# Side-chain swaps in a nanobody against an autophagy-related protein

The starting design is a 125-residue nanobody that meets its target, a eukaryotic autophagy-related protein, mainly through its CDR2 and CDR3 loops.

Target: MKSSFKSEYPFEKRKAEAERISQKFQNRIPVICEKVEKSDVPDIDKRKYLVPGDLTVGQFVYVIRKRIMLPPEKAIFIFVNDTLPPTASLMSAVYQEHKDKDGFLYVTYSGENTFGSNTFQF

Starting design: EVQLQASGGGFVQPGGSLRLSCAASGYTISDDDMGWFRQAPGKEREFVSAILDFFPPKTYYADSVKGRFTISRDNSKNTVYLQMNSLRAEDTATYYCAPDIGFFDDDLDEYYGYWGQGTQVTVSS

The predicted pose of the binder on its target:
Amino acid sequence: MKSSFKSEYPFEKRKAEAERISQKFQNRIPVICEKVEKSDVPDIDKRKYLVPGDLTVGQFVYVIRKRIMLPPEKAIFIFVNDTLPPTASLMSAVYQEHKDKDGFLYVTYSGENTFGSNTFQF
Amino acid sequence: EVQLQASGGGFVQPGGSLRLSCAASGYTISDDDMGWFRQAPGKEREFVSAILDFFPPKTYYADSVKGRFTISRDNSKNTVYLQMNSLRAEDTATYYCAPDIGFFDDDLDEYYGYWGQGTQVTVSS
Repeated sequence: MKSSFKSEYPFEKRKAEAERISQKFQNRIPVICEKVEKSDVPDIDKRKYLVPGDLTVGQFVYVIRKRIMLPPEKAIFIFVNDTLPPTASLMSAVYQEHKDKDGFLYVTYSGENTFGSNTFQF
Repeated sequence: EVQLQASGGGFVQPGGSLRLSCAASGYTISDDDMGWFRQAPGKEREFVSAILDFFPPKTYYADSVKGRFTISRDNSKNTVYLQMNSLRAEDTATYYCAPDIGFFDDDLDEYYGYWGQGTQVTVSS
């Protein structure tokens, strides 16, 4: 799946921005968070986040739920490289394992626990 | 449109203290993450402090203010505070509070929320 942030900005600009953030904020993680294109959960109005590295994945999910004003009965799932990271993992650990070559961590969210590339399975 | 009202600024001598308050109309501060930001003349707006809506709450501070500033929340008053102690000339700025719409993105012009007028803090002899 192609990030719209990656489509809008060339690699060198994205890399420079991630480097600027890392130099200015040592324990912040530059994250791009975007909706899986076909999911019917609400869109997010801001996609670039400076996430404290001591948050867990579960705490970051809570932040995203609040940001999109998701009703408490609705499920949300967070994907990194098409997989669900463990909710107890630190965002800093996810970053070290999955950061992109440009220095950002790319995260997608969906109302389905299946990454959206298989949307016509029935 | 939500507007956040920062107040409590003023003139103070170096080493002095001020307490800033952030109140909102039409918005419940206690249900959200809140942040303090500041902008000195000719400089970019910068992050100062945040309080995240977890139990227990998580607080964060810019390195330049750690140990001197304390963020707190009073849910009964729908208000977030910034206690500023041991003030320095470098703390002179207009201070703003905002909901944390983007987790402290230091490109704060991308927070197209409602910053209000801010409150001026001037630290000078």

Numbering is sequential along each chain, not by an antibody scheme. Binder Asp32, Asp33 and Asp53 form salt bridges with target Lys66, while binder Lys58 and Tyr60 engage target Asp54. In CDR3, Phe103 and Phe104 pack around target Pro52, and Asp105 and Asp106 pair with basic target residues.

All structures and outcomes are computed, and none is confirmed by experiment. Each mutant is built on and compared with the working design, the best so far. Swapped residues belong to the binder, and their contact partners to the target.

## 1. F55P and D105T

Phe55 has no steady contact, and Asp105 forms a salt bridge with Lys46. After these swaps, predicted affinity is higher, and the mutant becomes the working design. Thr105 hydrogen-bonds to Lys46, Pro55 makes no steady contact, and binder Phe104 gains target Leu55. Proline may stiffen CDR2, but neither swap is isolated.

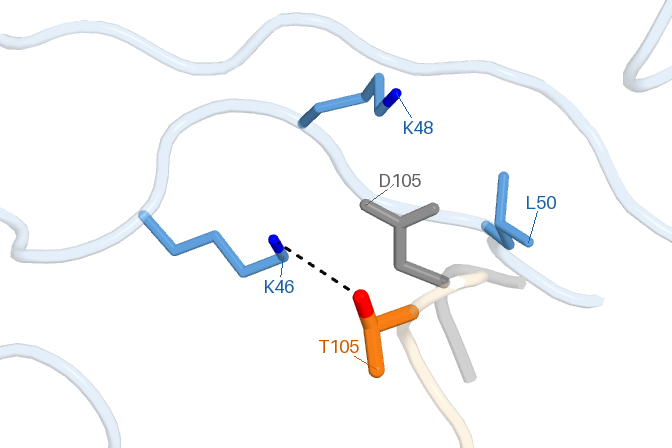
D105T near target Lys46, Lys48 and Leu50, with the old side chain gray, the new one orange and target residues blue. In every panel, a dashed line is a polar contact in that particular model; only those that persist from model to model count as bonds in the text.

## 2. F103I and D106E

Phe103 packs against Arg28 and Pro52. Asp106 pairs with Arg20 and Lys48 and touches Phe25 and Leu50. The predicted consequence for complex formation is a loss. Ile103 keeps Arg28 but loses Pro52, while Glu106 trades Lys48 for Lys24 and leaves Leu50. Reduced nonpolar packing may be responsible.

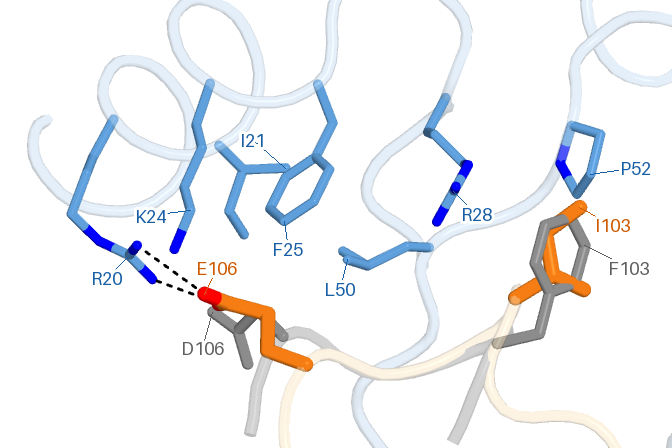
F103I and D106E near target Arg20, Lys24, Arg28, Leu50 and Pro52.

## 3. F103A and E110D

Phe103 lies against Arg28 and Pro52, and Glu110 pairs with Lys46. This mutant's predicted affinity decreases. The pose shifts, neither new residue holds a steady contact, and binder Phe104 gains target Leu50 but loses Val63. The shorter side chains probably cannot reach their former partners.

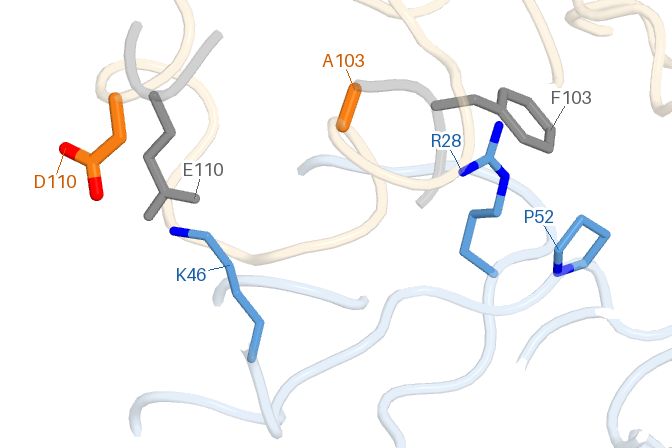
F103A and E110D near target Arg28, Lys46 and Pro52.

## 4. F103W and F104Y

Phe103 touches Arg28 and Pro52. Phe104 covers Pro52, Leu55 and Val63 and shares a backbone hydrogen bond with Leu50. Should these swaps be adopted, the target is expected to be held far more weakly. The binder shifts, placing Trp103 on Tyr49 and Tyr104 on Lys48 and Tyr49, and losing salt bridges to target Lys66 and Arg20. Leaving the nonpolar patch around Val63 is a likely cost.

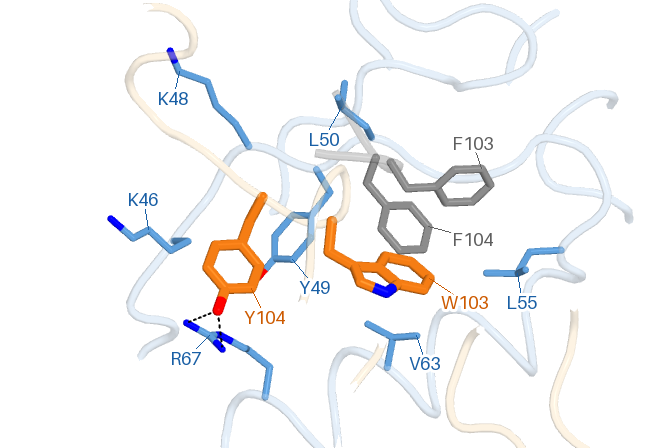
F103W and F104Y near target Lys48, Tyr49, Leu55 and Val63, with the old binder laid onto the new pose.

## 5. G102L, F103A and F104L

Gly102 has no steady contact, Phe103 touches Arg28 and Pro52, and Phe104 occupies the Pro52, Leu55 and Val63 patch. The mutant shows a predicted affinity gain and becomes the working design.

The pose shifts, and Leu102 takes over Pro52, Val63 and the backbone bond to Leu50. Ala103 rests on Lys46 and Tyr49, while Leu104 packs on Ile21 and Lys48 and bonds to the Lys48 backbone. CDR3 thus appears to pair with the edge of a target strand, anchored by two leucines. That new arrangement may explain why alanine at 103 is now tolerated.

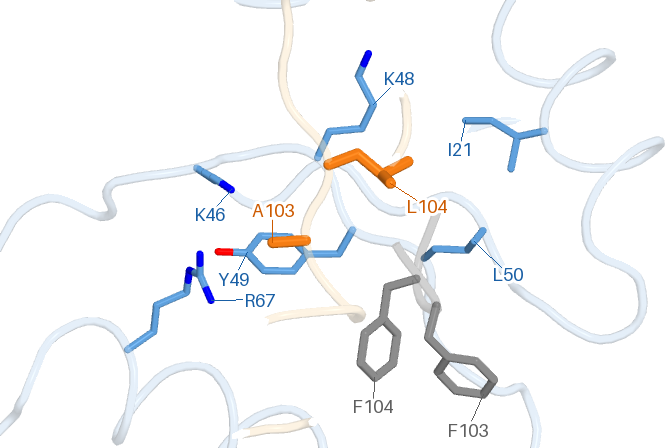
F103A and F104L near target Ile21, Lys46, Lys48 and Tyr49, with the old binder laid onto the new pose.

## 6. D100W and L108R

Asp100 bridges Lys46 and Arg67, and Leu108 touches Glu17. With these swaps applied, modelled binding is greatly reduced. In a shifted pose, Trp100 lies on Arg28 and Pro52, and Arg108 sits beside Arg20. Lost salt bridges and repulsion between the arginines may both contribute.

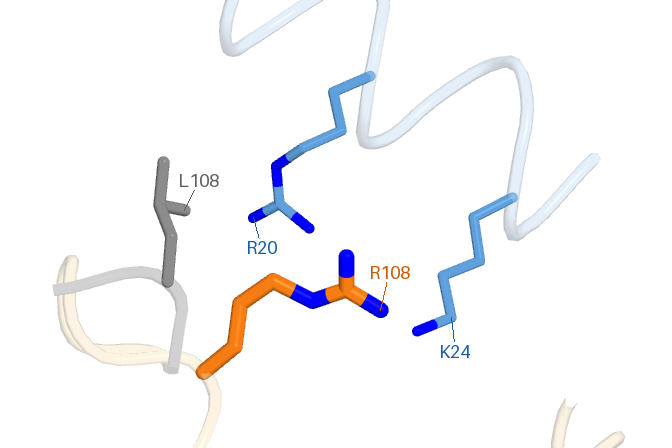
L108R near target Arg20 and Lys24, with the old binder laid onto the new pose.

## 7. L102F and Y112N

Leu102 packs on Pro52 and Val63, and Tyr112 on Phe25. After the swaps, predicted affinity is much lower. Phe102 keeps the backbone bond and adds target Tyr49, Val51, Leu55 and Phe60, while Asn112 loses contact. The ring may crowd the site despite touching more of it, or the missing tyrosine may matter.

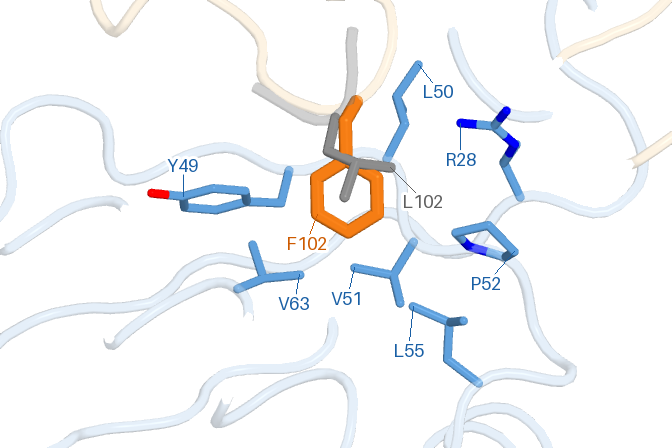
L102F near target Tyr49, Val51, Pro52, Leu55 and Val63.

## 8. D53Y, F54V and L108I

Asp53 pairs with Lys66, Phe54 covers Leu55, Gln59, Tyr62 and Val63, and Leu108 touches Glu17. The computed effect on complex formation is a loss. Tyr53 stays against Lys66 without the salt bridge, Val54 retains only Gln59, and Ile108 loses contact. The missing charge and reduced packing are both plausible causes.

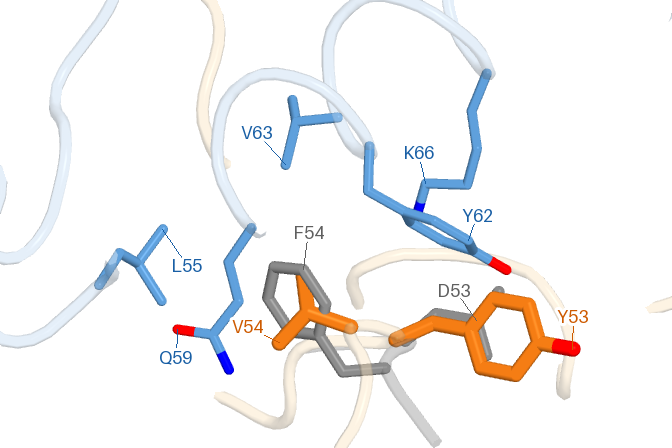
D53Y and F54V near target Gln59, Tyr62, Val63 and Lys66.

## 9. L52Q, L102P and Y111F

Leu52 grazes target Pro52, Leu102 bonds to the Leu50 backbone and packs on Pro52 and Val63, and Tyr111 has no steady partner. Predicted affinity decreases sharply. No reliable placement emerges, so new contacts are unknown. Proline lacks a backbone NH and could disrupt strand pairing, though the other swaps may contribute.

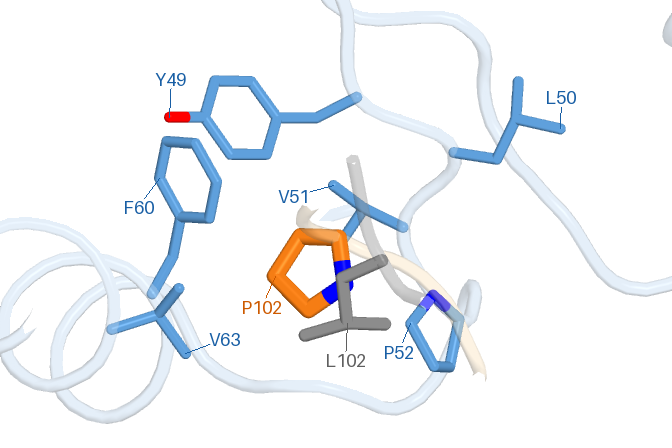
L102P near target Leu50, Pro52 and Val63.

## 10. P56I and E110D

Neither Pro56 nor Glu110 steadily touches the target in the working design. With these swaps, the target is expected to be held about equally tightly, and they are not carried forward. Ile56 makes no steady contact and Asp110 only brushes Arg20, suggesting both positions are peripheral in this pose.

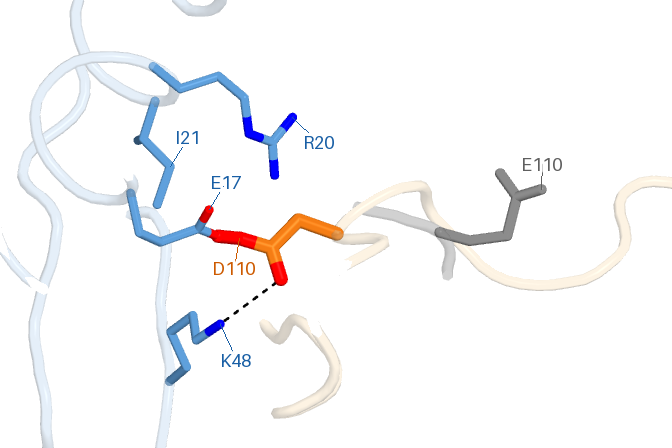
E110D near target Glu17, Arg20, Ile21 and Lys48.

## 11. L102I, D106N and Y111F

Leu102 sits on Pro52 and Val63, Asp106 pairs with Arg47, and Tyr111 has no steady contact. The mutant shows a predicted affinity loss. Ile102 keeps the backbone bond but packs on Tyr49 instead, and neutral Asn106 loses the salt bridge. Phe111 gains Arg20, Ile21, Lys24 and Phe25, apparently too little to compensate.

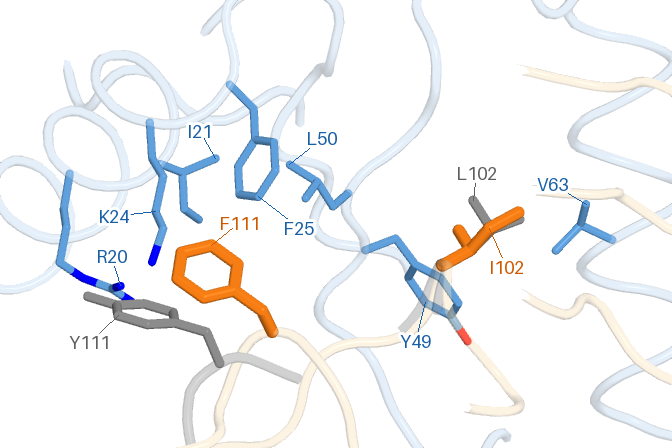
L102I and Y111F near target Ile21, Phe25, Tyr49 and Val63.

## 12. D31W, K58Y and D100S

Asp31 skims Lys66, Lys58 pairs with target Asp54, and Asp100 bridges Lys46 and Arg67. With these swaps applied, computed binding is strongly reduced. Trp31 reaches Met69, and Ser100 loses contact. Tyr58 hydrogen-bonds to target Asp54, while binder Tyr60 loses its hold there. The added aromatic packing probably cannot replace the salt bridges.

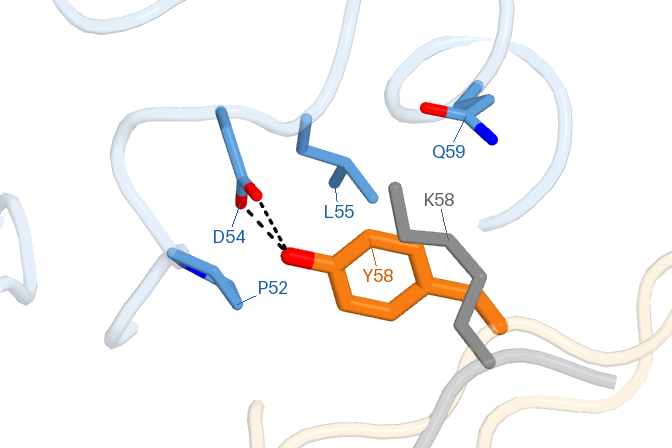
K58Y near target Pro52, Asp54, Leu55 and Gln59.

## 13. L104S and Y111R

Leu104 packs on Ile21 and Lys48, and Tyr111 has no steady partner. After the swaps, predicted affinity is much lower. Ser104 keeps the backbone bond to Lys48 and touches Leu50 but loses Ile21, and binder Thr105 loses its bond to target Lys48. Arg111 makes no steady contact. A small polar residue likely covers this nonpolar site poorly.

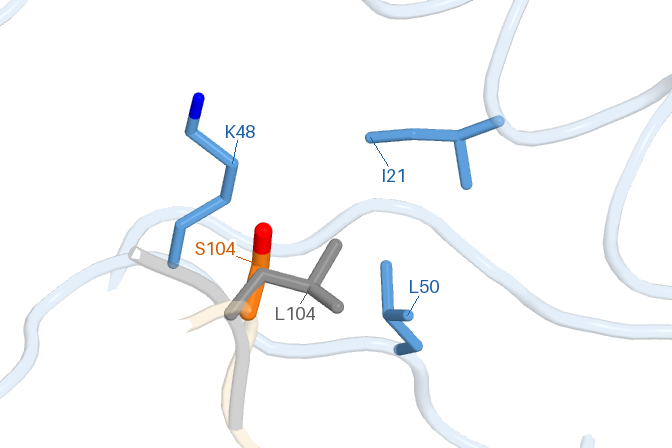
L104S near target Ile21, Lys48 and Leu50.

## 14. F54S, L104Q and L108K

Phe54 covers the Tyr62 region, Leu104 touches Ile21 and Lys48, and Leu108 touches Glu17. The predicted consequence for complex formation is a large loss. Ser54 merely grazes Gln59, Gln104 trades Ile21 for Leu50, and Lys108 approaches the like-charged Arg20. Each swap removes a hydrophobic side chain, and the cost may be shared.

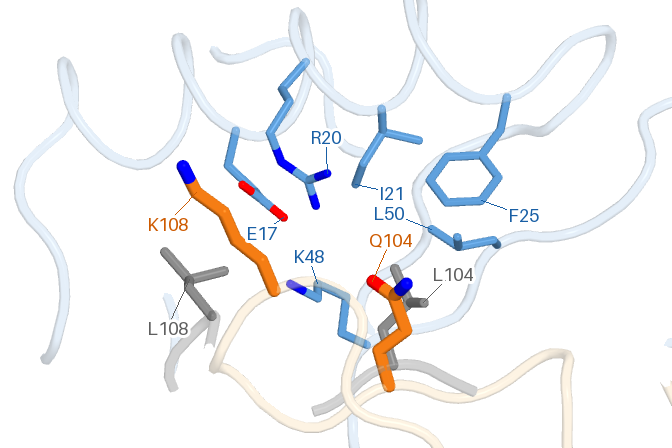
L104Q and L108K near target Glu17, Arg20, Ile21 and Lys48.

## 15. L102F, L108F and Y111N

Leu102 packs on Pro52 and Val63, Leu108 touches Glu17, and Tyr111 has no steady contact. This mutant's modelled affinity decreases steeply. Phe102 leaves Val63 and lies on Arg28, Leu50 and Pro52. Phe108 spreads over Phe5, Tyr9, Lys13 and Glu17, while Asn111 finds no steady partner. The contacts offer no clear explanation, although both mutants carrying Phe102 fare poorly.

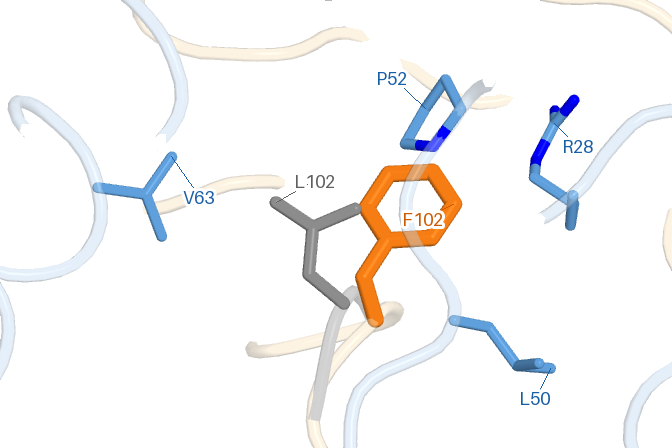
L102F near target Arg28, Leu50, Pro52 and Val63.

## 16. F54L and T105Y

Phe54 covers Leu55, Gln59, Tyr62 and Val63, and Thr105 makes a backbone hydrogen bond to Lys48. With these swaps, the target is expected to be held more tightly, and the mutant becomes the working design. Leu54 retains Gln59 and Tyr62, and Tyr105 packs on Lys46, which loses its salt bridge to binder Asp100. Binder Leu52 gains target Leu55, and binder Asp106 pairs with target Lys48, although close to Glu17. Leucine may preserve packing that valine and serine cannot, but either swap could drive the gain.

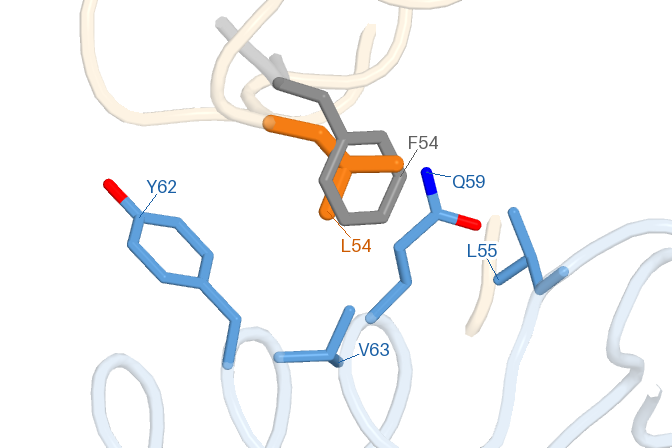
F54L near target Leu55, Gln59, Tyr62 and Val63.

## The final design

Mutant 16 is the best overall, with a confidently modelled interface and predicted binding far better than the start. Relative to the start, it carries F54L, F55P, G102L, F103A, F104L and D105Y.

Final design: EVQLQASGGGFVQPGGSLRLSCAASGYTISDDDMGWFRQAPGKEREFVSAILDLPPPKTYYADSVKGRFTISRDNSKNTVYLQMNSLRAEDTATYYCAPDILALYDDLDEYYGYWGQGTQVTVSS

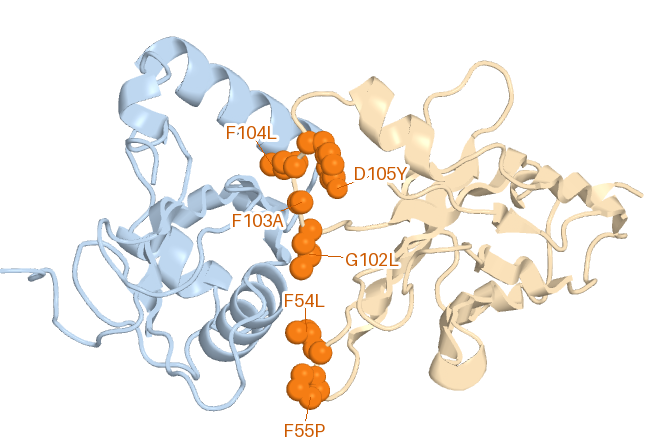
The final complex, with the target pale blue, the binder pale orange and side chains that differ from the start as orange spheres.

## What the target wants

Every mutant combines swaps, so preferences at single positions are inferences. The predictions favor a CDR3 backbone paired with target Lys48 and Leu50. Binder Leu102 covers target Pro52 and Val63, and binder Leu104 lies along the strand from Lys48 to Leu50. Between them alanine suffices, and an uncharged residue at binder 105 suits target Lys46. In CDR2, a sizeable hydrophobic residue at 54, leucine in the best design, covers target Gln59 and Tyr62.

Around this core, the predictions favor complementary charges: binder Asp33 and Asp53 for target Lys66, binder Asp100 for target Arg67, and binder Asp106 for target Lys48. Binder Lys58 and Tyr60 hold target Asp54.

They disfavor phenylalanine, isoleucine or proline at binder 102, polar residues at 104, small ones at 54, positive charge at 108 near target Arg20, and removal of Asp100. Additional aromatic contacts do not by themselves ensure better predicted binding.